The target was a DUF5615 domain-containing protein from Cyanophyceae. Its binding site was a largely hydrophobic surface formed by helices and bordered by loops, and the binder was a nanobody.

Target sequence: MTDEISVRLRDARPDDKIHLLLWDLPDETEILRIVHYNNAHHVNYRKNLLQRIHPGKSFLTLHHNLDTELNAIKSMCCGVDKQIILLEGFDCLITYLQVTPGSRITLFWKQLEETRKLEKLLWILLPQQLEPKNWPAERIKRIPSG

Starting nanobody: QLQLQESGPGLVKPSETLSLTCTVSGGSIENTLYIWGWIRQPPGKGLEWIGHIIVFLGAEYNPSLENRVTISVDTSKNQFSLKLSSVTAADTAVYYCARANVRSSPGGKFPPDYRGQGTLVTVSS

Predicted structure:
Amino acid sequence: MTDEISVRLRDARPDDKIHLLLWDLPDETEILRIVHYNNAHHVNYRKNLLQRIHPGKSFLTLHHNLDTELNAIKSMCCGVDKQIILLEGFDCLITYLQVTPGSRITLFWKQLEETRKLEKLLWILLPQQLEPKNWPAERIKRIPSG
Amino acid sequence: QLQLQESGPGLVKPSETLSLTCTVSGGSIENTLYIWGWIRQPPGKGLEWIGHIIVFLGAEYNPSLENRVTISVDTSKNQFSLKLSSVTAADTAVYYCARANVRSSPGGKFPPDYRGQGTLVTVSS
């Protein structure tokens, strides 16, 4: 079994594009070890999203407002002292888009893949089962299931 | 092992609200690889999808029921719930809570990989 705490994120290139860390269901302690090892800024996308949506509505229309979510991801890279960002909790949006009729998940993945000029090296944590098709292999790192 | 258990009143008066809770053990409702939902089977009929929820984000409902149905979550108790308002005799059914894998559920499909044993709810005066 590979030691997940040793995974190096800092040397990834291009460092102005989005990278994926494919890792099945790590617990908080495991995530913090990777954050510490890489001196990364840790962001919880799910918490950010929940703070921006109205709590009194039981229906989400996120699939109509995907540009807002792309801009939110870009904003999470601004004003940060550290050079590496590890973004967790993104799987909740992907799951939503996967199961929602009329969603344009393929277009959204393409927009993410084409995102450039990020100020920081951004790693998005995802379960392997949610891996997008056609993402460049050089911008993927995998932590084996245990 | 994962277990899903329905609970709630088995008898509901017409025009009132049917309320059921699903308690999940042996797994977390916060696991984003799964969606959680409710199906029912009226006597002598096939299974009917009621709705499902992605924890934290929202629910999708059968259009024939959407004006009367709410699915909600209590993550602290690892539970999700069904409320169906303004019931009539047509709402008499065995109600099941269920889980489906995200990969099997594209575009609003809800093919369960686990479901509870079901609870009969009868709507009667």

Every structure and binding effect described here was predicted by computer, and none was measured at the bench. Residues are numbered sequentially along each chain, without an antibody numbering scheme.

At the start, the nanobody's CDR1 used Thr32 to hydrogen-bond to target Asp91. In CDR2, Ile54 and Leu57 lay around target Tyr96, and Phe56 leaned on target Arg46. In CDR3, Gly107 and Gly108 made backbone hydrogen bonds with target Gln98 and Val99. Each step applied substitutions to the best design so far.

## Step 1: R103Q, G107Y, G108F

With R103Q, G107Y and G108F, the nanobody was predicted to bind worse. Its Arg103 had rested against target Gln129, while the glycines paired with the target's backbone. Aromatic rings may have hindered that close approach, but the variant could not be placed reliably enough to tell.

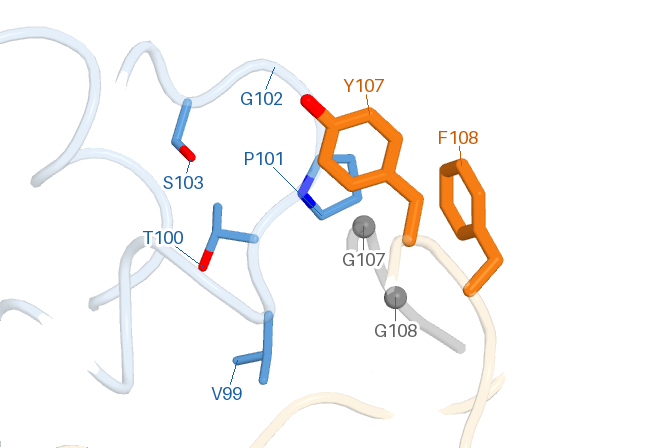
G107Y and G108F near target Val99, Thr100 and Pro101, with old side chains in gray, new ones in orange and target residues in blue. Throughout, dashed lines are the polar contacts of just the one model drawn; the description keeps to bonds found in a majority of the models.

## Step 2: I54S, L57F, Y61F

I54S, L57F and Y61F sent computed binding far down, leaving no dependable pose. Binder Ile54 had covered target Thr95, Tyr96 and Val99, and a small polar serine would plausibly leave that patch exposed. The rigid ring at binder position 57 may also have contributed; binder Tyr61 had made no lasting contact.

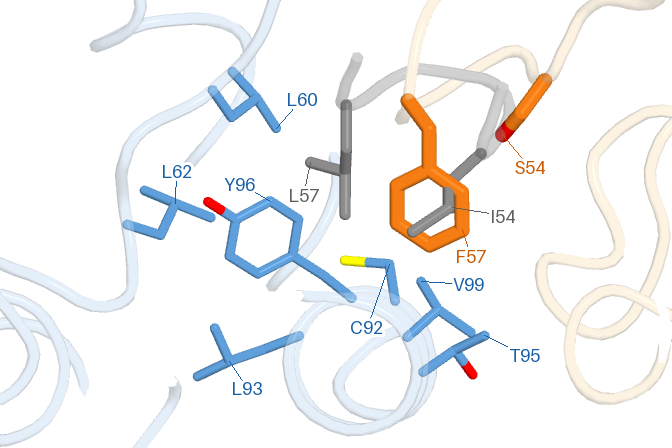
L57F and I54S near target Cys92, Thr95, Tyr96 and Val99.

## Step 3: T32S, L57I, P106T

Predicted binding was about the same after T32S, L57I and P106T, so the starting design stayed. Binder Ser32 kept the hydroxyl and the hydrogen bond to target Asp91. Binder Ile57 still met target Cys92 and Tyr96, trading Leu49 and Leu60 for Phe59, while binder position 106 remained peripheral.

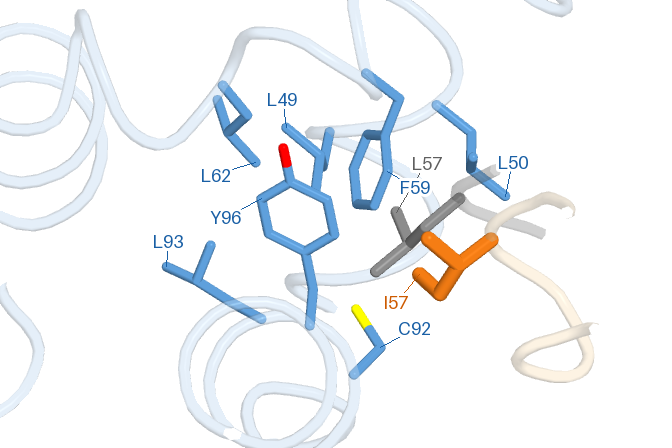
L57I among target Leu49, Phe59, Cys92 and Tyr96.

## Step 4: E60N

The single substitution E60N was predicted to bind better and was carried forward. The glutamate had only brushed target Thr100, whereas the asparagine hydrogen-bonded to the backbone of target Val99. An amide can donate a hydrogen to a backbone carbonyl and a carboxylate cannot, which probably explained the gain.

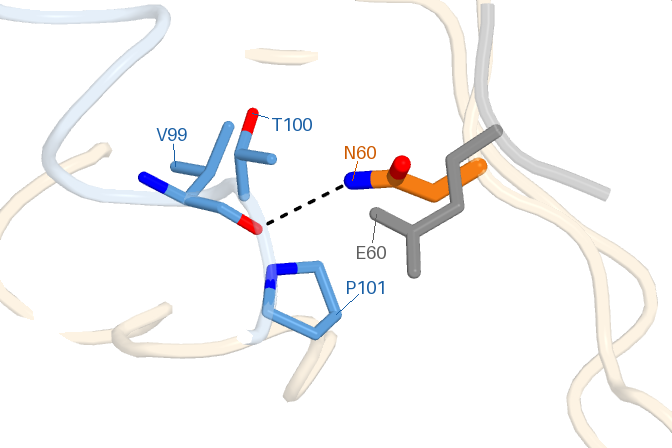
E60N beside target Val99, Thr100 and Pro101.

## Step 5: F56M, L57I, R103S

Computed binding went down with F56M, L57I and R103S. Binder Phe56 had been pressed against target Arg46 and Leu50, which methionine hardly reached. Binder Ile57 lacked leucine's contact with target Tyr96, and binder Asn60 lost its hydrogen bond. A new bond from binder Ser103 to target Gln129 apparently did not compensate.

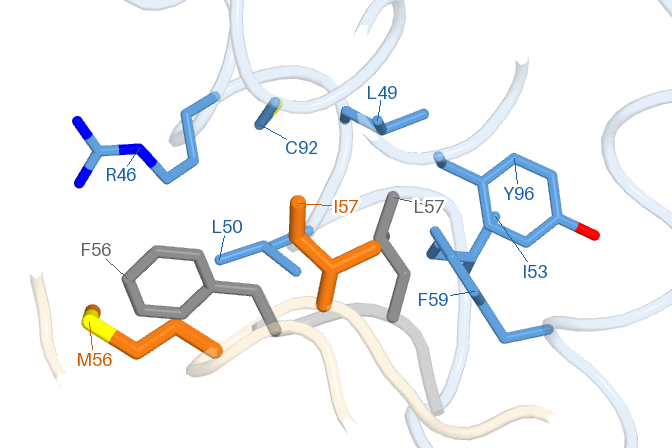
L57I and F56M near target Arg46, Leu50, Phe59 and Tyr96.

## Step 6: I35R, I54Y, S105I

The variant carrying I35R, I54Y and S105I was predicted to bind far worse, and its placement was uncertain. Both original isoleucines had sat against target Val99, which binder Ser105 only grazed. A charge and a bulky ring probably fitted poorly around that small hydrophobic side chain.

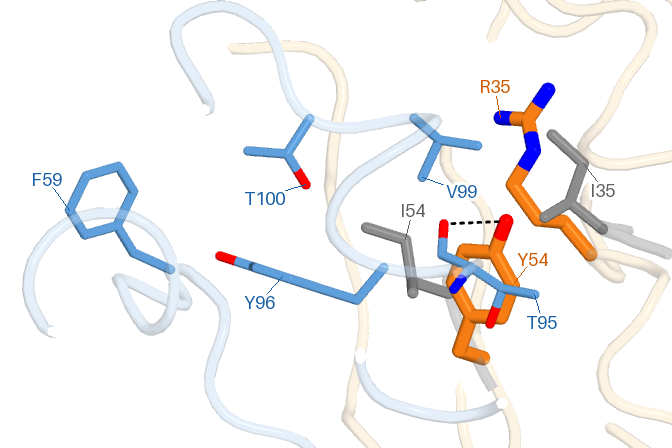
I54Y and I35R near target Thr95, Tyr96 and Val99.

## Step 7: I35L, N60G, S105G

After I35L, N60G and S105G, computed binding went down sharply. No reliable pose emerged, but all the replaced residues had been near target Val99. Glycine removed binder Asn60's hydrogen-bonding amide, the added flexibility may have loosened the loops, and leucine may not have matched isoleucine's shape.

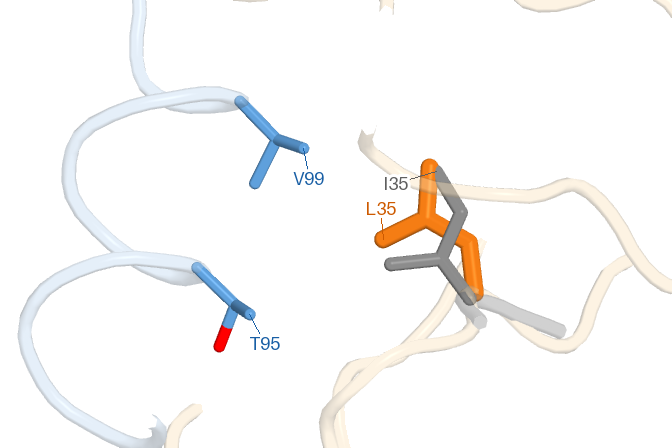
I35L beside target Thr95 and Val99.

## Step 8: L57K, S105Y, G108D

L57K, S105Y and G108D gave a design predicted to bind far worse, with no settled position on the target. Lysine brought a charge to where binder Leu57 had met target Cys92 and Tyr96, and aspartate replaced the glycine bonded to target Val99. Either could have hurt, as could the bulky tyrosine at the rim.

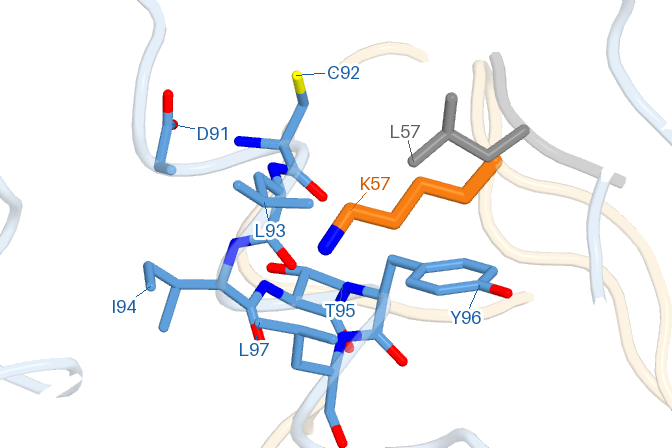
L57K, with the variant laid onto the earlier design's pose, near target Cys92, Leu93 and Tyr96.

## Step 9: T32H, H52Y, A59L

Computed binding went far down with T32H, H52Y and A59L. Binder Thr32 had bonded to target Asp91, while binder His52 and Ala59 had just skimmed target Val99 and Phe59, respectively. Every replacement was larger, suggesting crowding, though there was no trustworthy structure to confirm it.

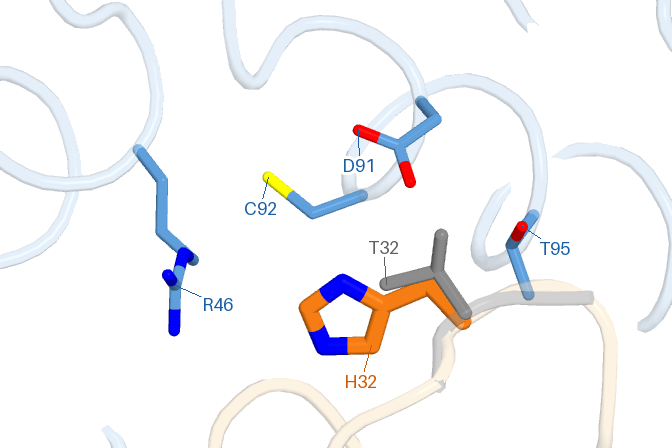
T32H near target Asp91, Cys92 and Thr95.

## Step 10: N31L, V102Q, G107S

With N31L, V102Q and G107S, predicted binding was much worse and the pose was unresolved. Binder Val102 had nestled against target Thr95 and Gln98, where a longer, polar glutamine may not have fitted. Serine may also have disturbed the backbone pairing with target Gln98. Binder Asn31 had scarcely reached target Leu25.

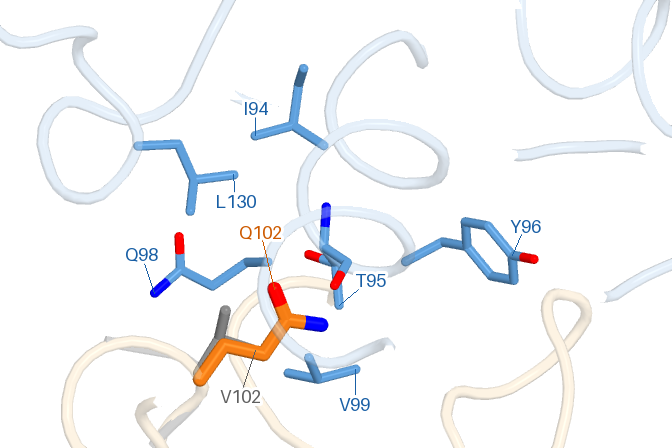
V102Q, with the variant laid onto the earlier design's pose, near target Thr95, Gln98 and Val99.

## Step 11: N31I, L57W, R103Q

The combination of N31I, L57W and R103Q was predicted to bind worse. Binder Ile31 settled onto target Leu25, and binder Gln103 bonded to the backbone of target Gln129. However, binder positions 54 and 57 both lost target Tyr96, binder Phe56 lost target Leu50, and binder Asn60's hydrogen bond disappeared. The large tryptophan may have displaced its neighbours.

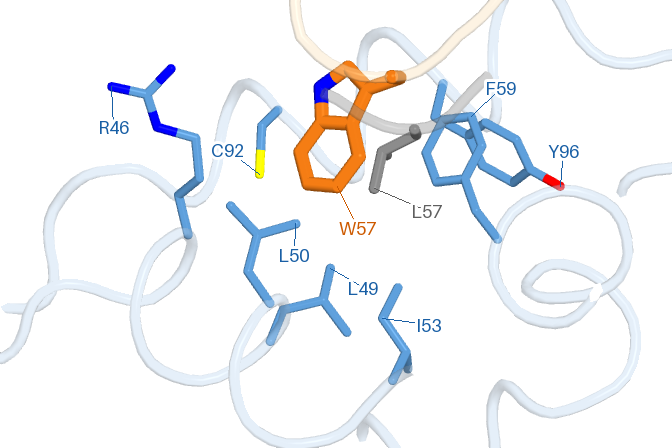
L57W among target Leu49, Phe59, Cys92 and Tyr96.

## Step 12: I54V, L57M, R103K

Computed binding went up with I54V, L57M and R103K, which joined E60N in the best design so far. Binder Met57 kept target Cys92 and Tyr96 and added Leu49 and Leu93, perhaps because its flexible, unbranched chain could thread between them. Binder Val54 held target Tyr96 while trading Val99 for Thr95, and binder Lys103 stayed on target Gln129. Binder Asn60 also gained a hydrogen bond to target Thr100. No one substitution could be given the credit.

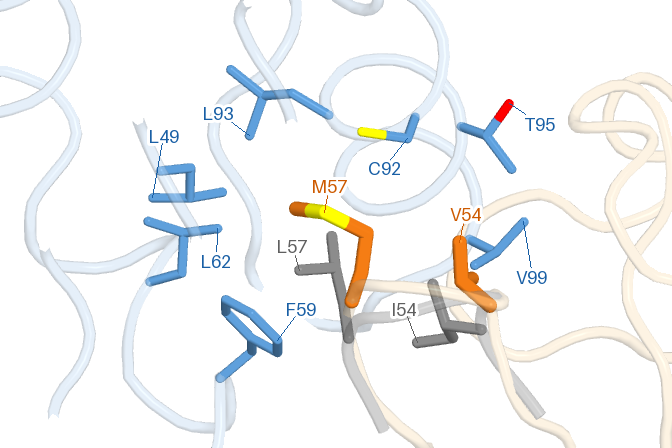
L57M and I54V among target Leu49, Cys92, Leu93 and Thr95.

## Step 13: V54I, M57N, N60R

V54I, M57N and N60R made predicted binding worse. Binder Asn57 gave up methionine's hydrophobic contacts and merely grazed target Pro55, as might be expected of a short polar side chain. Binder Arg60 stayed against target Pro101 without the bond to Thr100, and binder Ile54 no longer reached target Thr95.

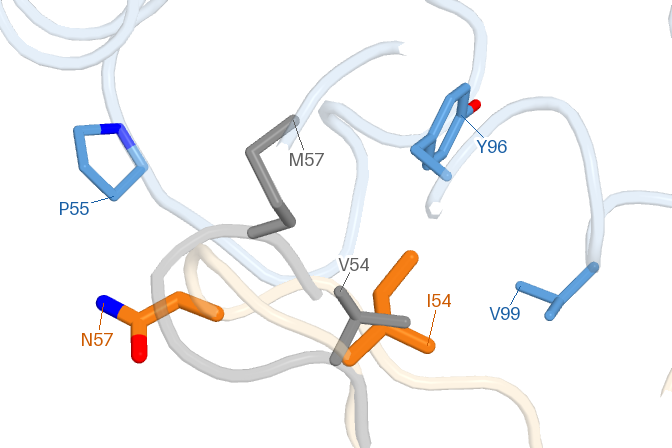
M57N and V54I, with the old binder laid onto the new pose, near target Pro55, Tyr96 and Val99.

## Step 14: T32Q, V55L, G107T

Following T32Q, V55L and G107T, computed binding went down. Binder Gln32 still touched target Asp91 but no longer hydrogen-bonded to it. Binder Thr107 met target Pro101, while the loop lost its backbone bonds to target Gln98 and Val99. Binder position 55 remained marginal, so the missing hydrogen bonds seemed the likelier cause.

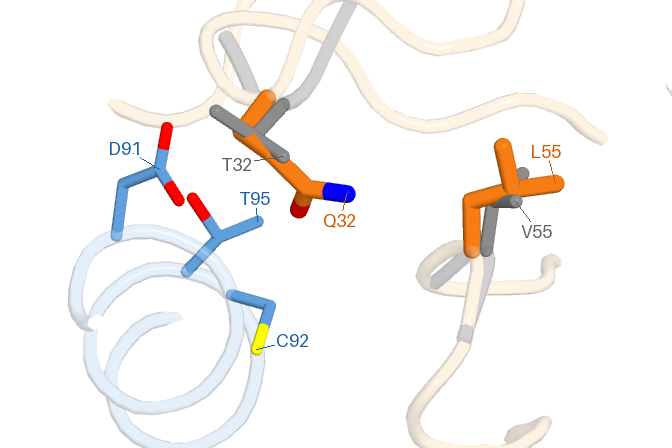
T32Q and V55L near target Asp91, Cys92 and Thr95.

## Step 15: E30D

On its own, E30D left predicted binding essentially unchanged and was not kept. Neither glutamate nor the shorter aspartate made a stable contact with the target, and the charge was the same.

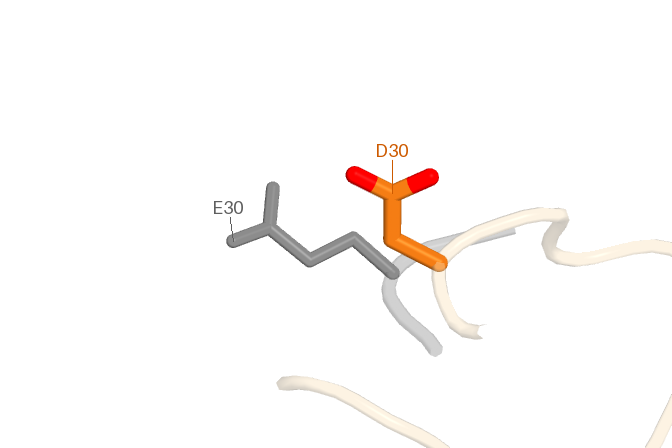
E30D, with no target residue close enough to be drawn.

## Step 16: E30D, T32S, G107K

Together, E30D, T32S and G107K were predicted to bind better, and all were retained. Binder Asp30 now formed a salt bridge with target Arg46, and binder Ser32 preserved the bond to target Asp91. Binder Lys107 lay against target Pro101 in place of glycine's backbone bond, and binder Phe56 gained target Leu50, Phe59 and Cys92.

Since E30D alone had been neutral, the salt bridge seemed to depend on its companions. Threonine had also reached target Pro101 in step 14, so that contact was no guarantee of a gain.

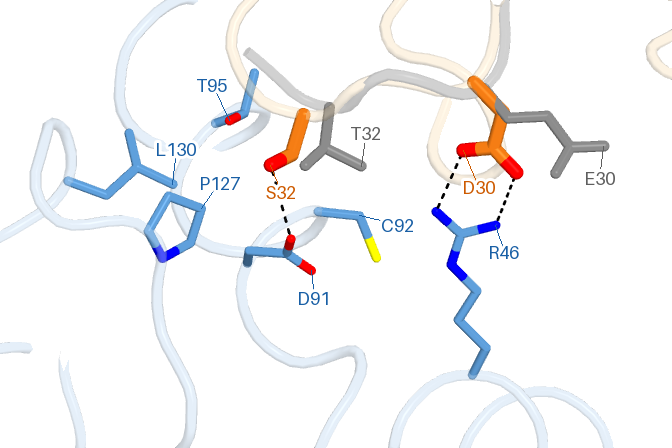
T32S and E30D near target Arg46, Asp91 and Thr95.

## Step 17: F56T

F56T brought computed binding down and was dropped. The phenylalanine had spanned target Arg46, Leu50, Phe59 and Cys92, whereas threonine reached only Arg46. As a lone substitution, it offered direct support for the value of a broad hydrophobic ring here.

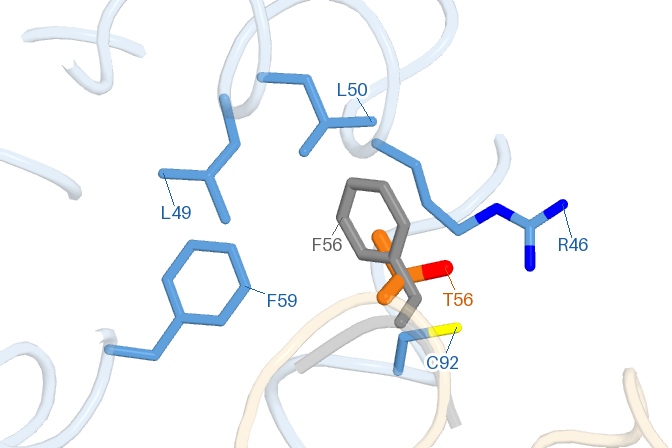
F56T near target Arg46, Leu50, Phe59 and Cys92.

## What the predictions favored

The best design overall came from step 16 and was predicted to bind far better than the start, with a confidently modelled interface. It carried E30D, T32S, I54V, L57M, E60N, R103K and G107K.

Final nanobody: QLQLQESGPGLVKPSETLSLTCTVSGGSIDNSLYIWGWIRQPPGKGLEWIGHIVVFMGANYNPSLENRVTISVDTSKNQFSLKLSSVTAADTAVYYCARANVKSSPKGKFPPDYRGQGTLVTVSS

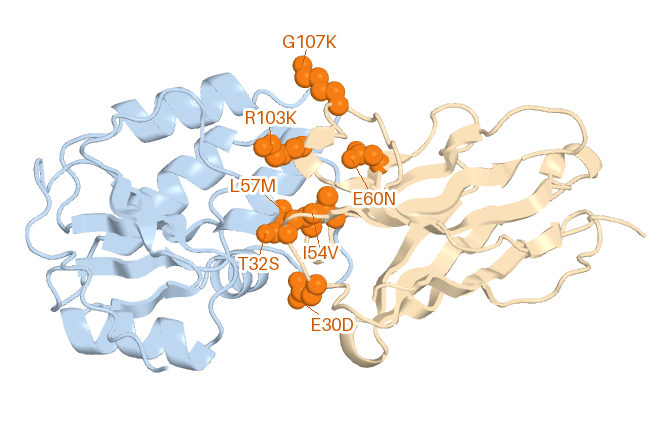
The final complex, with the target in pale blue, the binder in pale orange and side chains that differ from the start as orange spheres.

The predictions favored a hydrophobic CDR2 against the target's helices: valine or isoleucine at binder position 54, phenylalanine at 56 and a pliable nonpolar chain such as methionine at 57. Around this core, binder Ile35 and His52 covered target Val99, binder Val102 met target Thr95 and Gln98, and binder Leu33 lay on target Pro127, Gln129 and Leu130.

At the edges, they favored short polar side chains: serine or threonine at binder position 32 for target Asp91, asparagine at 60 for the target's Val99–Pro101 stretch and, in combination, aspartate at 30 for target Arg46. Lysine was accommodated at binder positions 103 and 107.

They disfavored shrinking binder Phe56 to threonine. Less certainly, because these substitutions came in groups, they argued against charged or strongly polar side chains at binder positions 35, 54, 57 and 102, aromatic bulk at 54 or 57, larger residues at 32, and replacing binder Asn60 or Gly108.